# Design review of a minibinder against HemX

The site on HemX from Paenibacillus is helical, and its leucines, valines and methionine lie among lysines, acids and amides. A binder has to cover the nonpolar side chains while leaving their polar neighbours either water or a suitable partner.

Target sequence: MNTPLDPAVSQQPLVRTSKPSTVTEKQVKSKGKVRGRTYLFLFMAWSLLITGGLYGAKLYTDYMRQQITAQIAQQTEQQLLVVQQDYQKQLGQLKESVSGDLNKMQTKIDSLNELLAFTKDSANSKTDNSNQLYTQLAEVKKKLDELKKNLDTLQ

Starting minibinder, 64 residues: LRQNVRALEENHGENQAAIEKMAREVREEGPNAPPVEVPMVEELRELNMIQFRVIMKLKKALAQ

All structures and binding outcomes here come from computed models of the complex, and none is measured. Each candidate is made from and compared with the parent sequence, the best design up to that point. Residues cited with numbers up to 64 are the binder's, and higher numbers are the target's.

1. E29Y in helix 1 and K57T in helix 2 remove two charges from the starting design, which has no reliably modelled position on HemX. Predicted binding is about the same, and neither replacement is kept. The candidate cannot be placed reliably either, so there are no contacts to interpret.

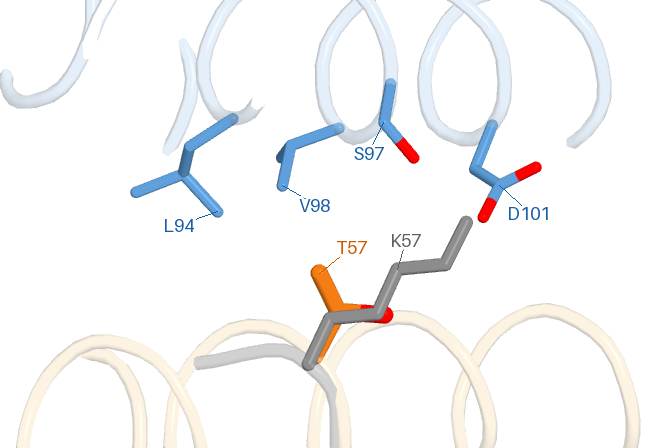
K57T near target L94, S97, V98 and D101, with the old side chain gray, the new one orange and target residues blue. The close-ups each come from a single predicted structure, whose polar contacts are dashed; the text goes by what most predictions agree on, which may be fewer bonds.

2. M40D and L47V alter two nonpolar residues of helix 2 whose partners are still undefined. The candidate is a poorer predicted binder. Its placement remains uncertain, though losing nonpolar surface is a plausible cost.

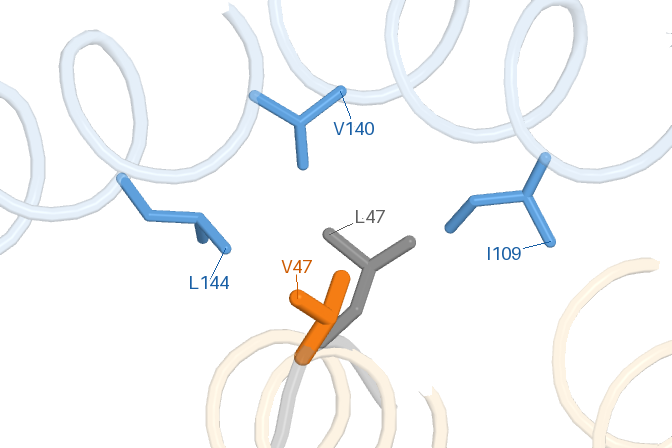
L47V near target I109, V140 and L144, with the old binder laid onto the new pose.

3. A18M lengthens a helix 1 alanine that has no dependable contacts. The result is a much better predicted binder and becomes the parent sequence. M18 lies against target Q132 and L133 in a complex that is now well defined. Methionine probably supplies a nonpolar anchor at a distance alanine cannot span.

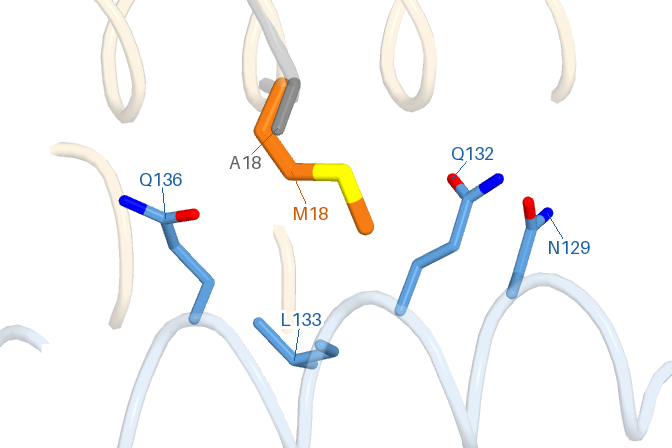
A18M with target N129, Q132, L133 and Q136.

4. E14G removes a side chain that grazes target Q136, and L58F enlarges one that rests on target L147. This pair makes a much poorer predicted binder, with no settled placement. Glycine may loosen helix 1, or the ring may fit badly beside L147; the two effects cannot be separated.

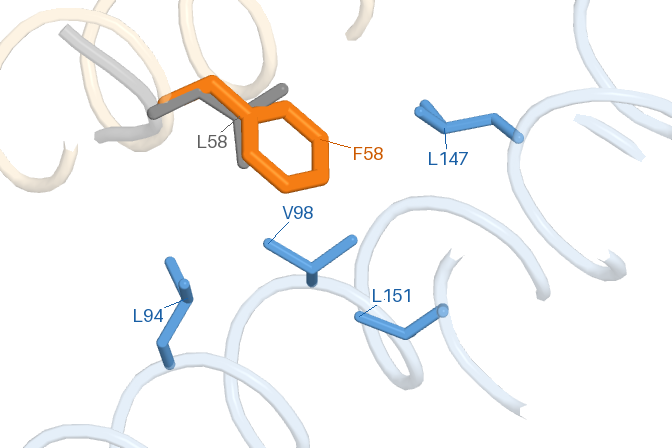
L58F with target L94, V98, L147 and L151.

5. N4F and E43Y introduce two aromatic rings. N4 contacts target L147 and hydrogen-bonds to N150, while E43 forms a salt bridge with target K108 and leans on L112. The candidate is a far poorer predicted binder. It no longer docks convincingly, perhaps because bulky groups displace two well-matched polar interactions.

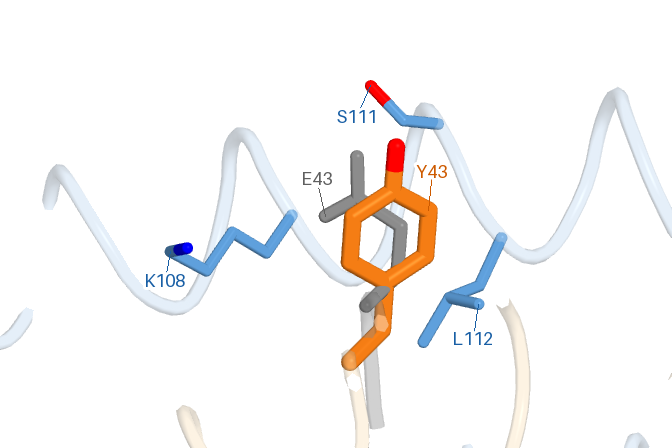
E43Y with target K108, S111 and L112.

6. N11V and N15Y replace an asparagine touching target V140 and another hydrogen-bonded to target Q136. A much poorer predicted binder results, and its position is uncertain. Valine's low helix propensity or the fit of the tyrosine could be responsible.

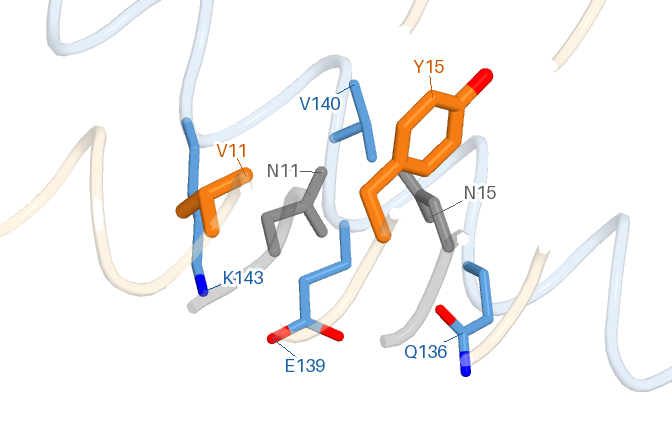
N11V and N15Y with target Q136, E139, V140 and K143.

7. M22L and Q51L place leucines where the old residues meet target L133 and M105, respectively. Predicted binding hardly moves, and the parent sequence stays. L22 shifts to target N129, and L51 keeps M105. Hydrogen bonds from binder N15 and K21 disappear, with no evident net cost.

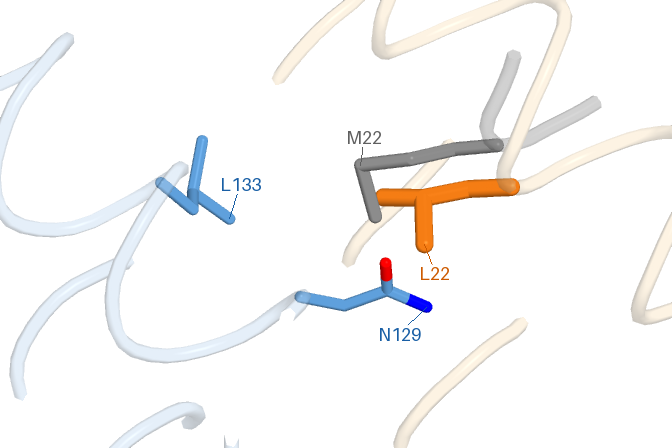
M22L with target N129 and L133.

8. V54D puts an acid in place of a valine lying against target D101 and L102. This alone gives a much poorer predicted binder, without a dependable complex. The carboxylate is probably repelled by D101 and costly to bury beside L102.

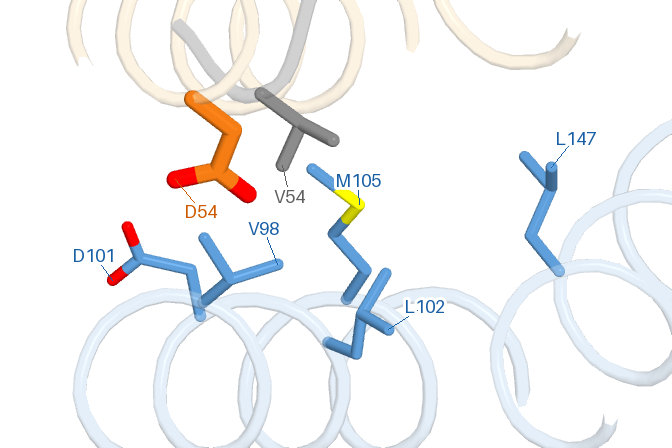
V54D with target V98, D101, L102, M105 and L147.

9. Q3H changes a residue with no consistent partner, and Q51M changes one touching target M105. The candidate is a much better predicted binder, and both replacements are carried forward. H3 only brushes target E146, whereas M51 spans M105 and V140. Binder M18 also gains target N129, while N15 loses its bond to Q136. The reach to V140, which leucine did not show, is the likelier explanation, although neither replacement is tested alone.

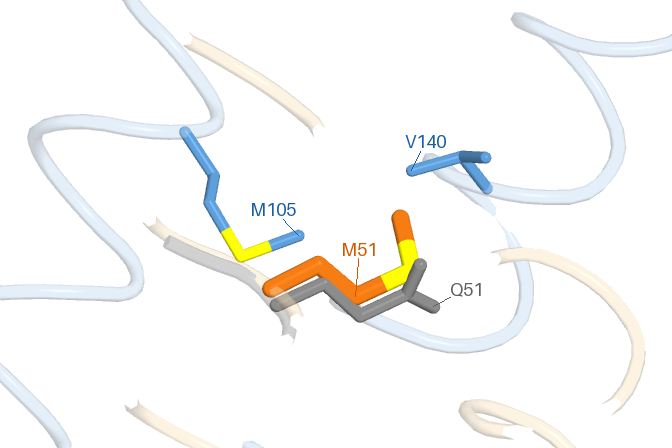
Q51M with target M105 and V140.

10. V36F and R53P replace a valine resting on target L115 and F118 and an arginine paired with target D101, close to the like-charged K104. Together they yield a poorer predicted binder. F36 meets F118 and T119, P53 has no lasting contact, and binder V54 loses target L102. Proline may distort helix 2, though the ring's move away from L115 could also matter.

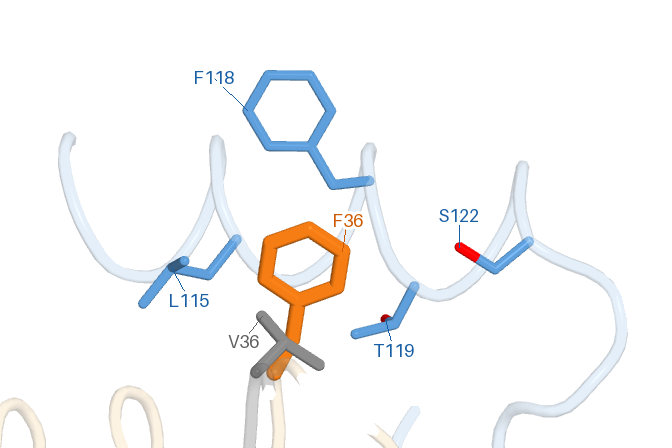
V36F with target L115, F118, T119 and S122.

11. N11Q lengthens the amide touching target V140, and P39E replaces a proline that skims target L115. This is a better predicted binder and becomes the parent sequence. Q11 contacts target E139, V140 and K143, hydrogen-bonding to the last, and E39 settles on L115. Binder E14 gains a backbone hydrogen bond with target Q136, and M40 trades target L133 for L112. Longer reach and a more regular helix 2 may both contribute.

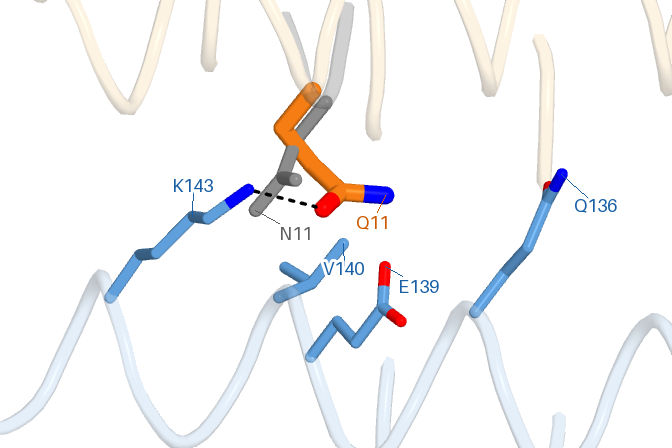
N11Q with target Q136, E139, V140 and K143.

12. M22F and L44K change two residues that touch target L133, with L44 also on L112. The pair produces a poorer predicted binder. F22 leaves L133 and merely grazes N129, while K44 keeps both leucine contacts and hydrogen-bonds to target Q136. Binder K21 loses its salt bridge with target D128, and Q11 and M18 also lose some contact. A disturbed helix 1 or a partly buried charge could explain the decline.

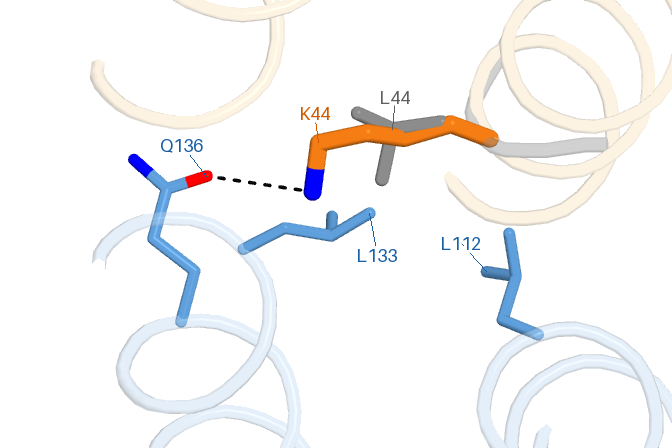
L44K with target L112, L133 and Q136.

13. L44N and R53Y replace the leucine on target L112 and L133 and the arginine paired with target D101. The candidate is a comparable predicted binder and is not kept. N44 retains L112, Y53 scarcely reaches D101, and binder E37 picks up target K126. Neither the leucine nor that salt bridge appears essential.

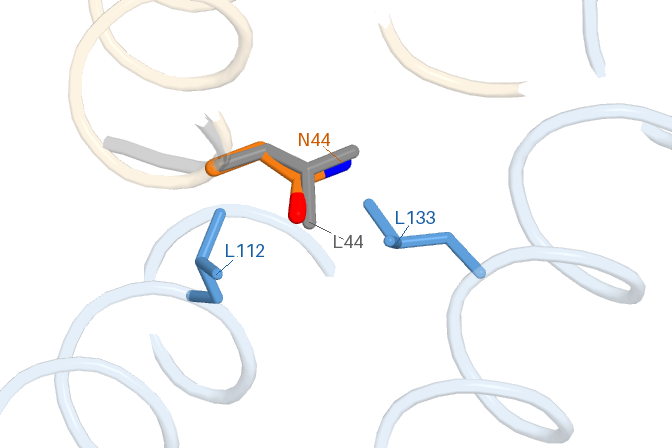
L44N with target L112 and L133.

14. E39Y sets a ring where glutamate lies on target L115. Predicted binding is essentially unchanged, so E39 stays. Y39 also covers L115, suggesting that this contact does not depend on charge.

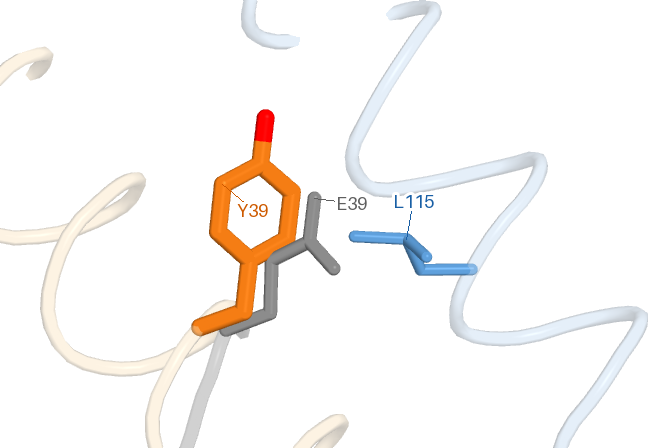
E39Y with target L115.

15. N15D and L58K add charges at an asparagine lightly touching target Q136 and V140 and at the leucine on target L147. The outcome is a much poorer predicted binder. D15 remains peripheral, but K58 leaves L147 to hydrogen-bond with the backbone of target L154 and Q155. Binder N4 loses L147 and its bond to N150, and A7 loses target K143. Uncovering L147 seems the likelier cause, though D15 may share the blame.

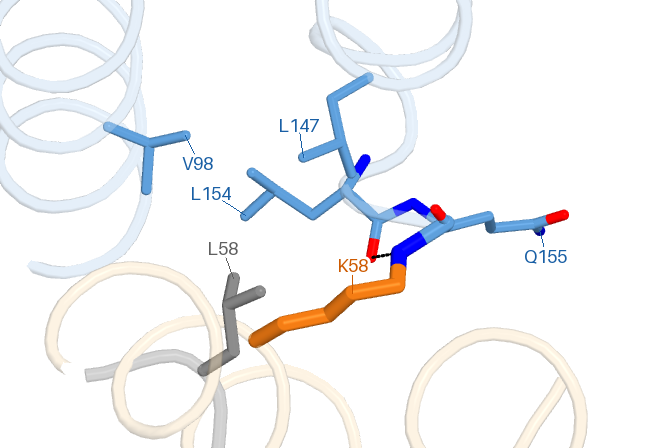
L58K with target V98, L147, L154 and Q155.

16. E25R reverses the charge of a residue hydrogen-bonded to target N129. The candidate is neither a better nor a poorer predicted binder, and E25 stays. R25 brushes target T127 and N129, binder K21 gains packing against N129, and E29 loses its salt bridge with target K126. These contacts may be minor or may offset one another.

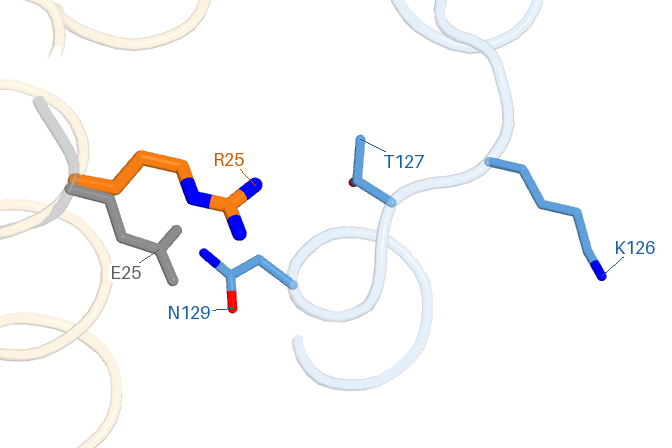
E25R with target K126, T127 and N129.

17. N4Y enlarges the asparagine that touches target L147 and hydrogen-bonds to N150. It makes a poorer predicted binder. Y4 still bonds to N150 but gives up L147, while binder Q11 and V54 lose target E139 and L102, respectively. The ring may shift how the binder sits, at a cost that new contacts from E37 and K57 do not repay.

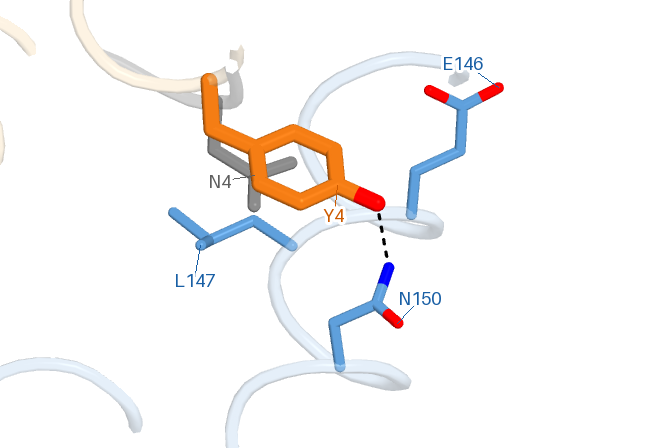
N4Y with target E146, L147 and N150.

18. I50Y replaces an isoleucine lying across target D101, K104 and M105. Predicted binding stays level, and the parent sequence is retained. Y50 covers K104, M105 and K108, and binder L47, R53 and V54 gain contacts. There seems to be room for a ring, but the contacts do not explain the lack of benefit.

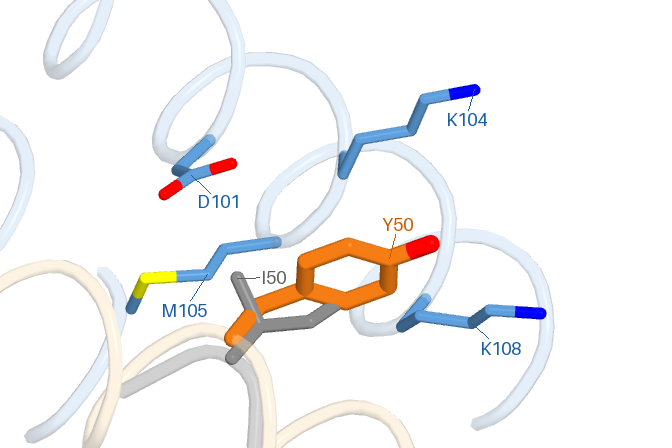
I50Y with target D101, K104, M105 and K108.

19. N15W puts a large ring where asparagine only skims target Q136 and V140. The result is a similar predicted binder, so N15 stays. W15 lies against target Q136, L137 and V140 and hydrogen-bonds to Q136. However, binder Q11 loses packing against target E139 and K143, and E14 loses its backbone bond, so gains and losses probably cancel.

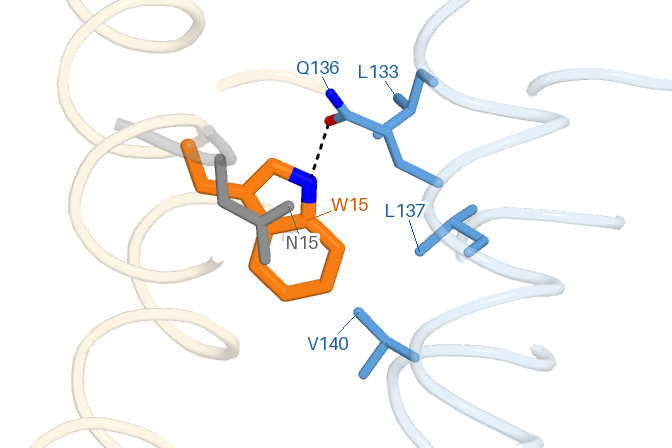
N15W with target L133, Q136, L137 and V140.

The best design overall is candidate 11, carrying Q3H, N11Q, A18M, P39E and Q51M. It is a much better predicted binder than the start, with a confidently modelled interface.

Final sequence: LRHNVRALEEQHGENQAMIEKMAREVREEGPNAPPVEVEMVEELRELNMIMFRVIMKLKKALAQ

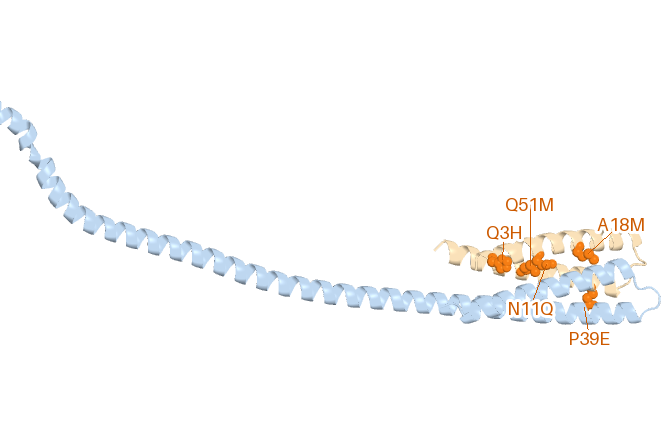
The final complex, with the target pale blue, the binder pale orange and side chains that differ from the start as orange spheres.

The predictions favor two helices that cover the target's nonpolar side chains, with long, flexible residues at the main anchors. The clearest case is binder M18 against target Q132 and L133. M51, spanning target M105 and V140, and Q11, reaching target K143, are also favored, though each arrives with a second replacement. Aliphatic residues suit position 54 beside target L102 and probably position 58 beside L147, while binder V36, M40 and L47 continue the nonpolar face.

Around that face, the models favor a small amide at position 4 for target L147 and N150. They also pair binder K21 with target D128, E43 and E46 with K108, and K57 with D101, although no candidate isolates these salt bridges. Positions 15, 39 and 50 accept aromatic rings, and position 25 a reversed charge, without predicted gain. The predictions argue against an acid at 54 and a ring at 4 and, less certainly because the replacements are paired, against lysine or phenylalanine at 58 and helix-weakening glycine at 14 or proline at 53.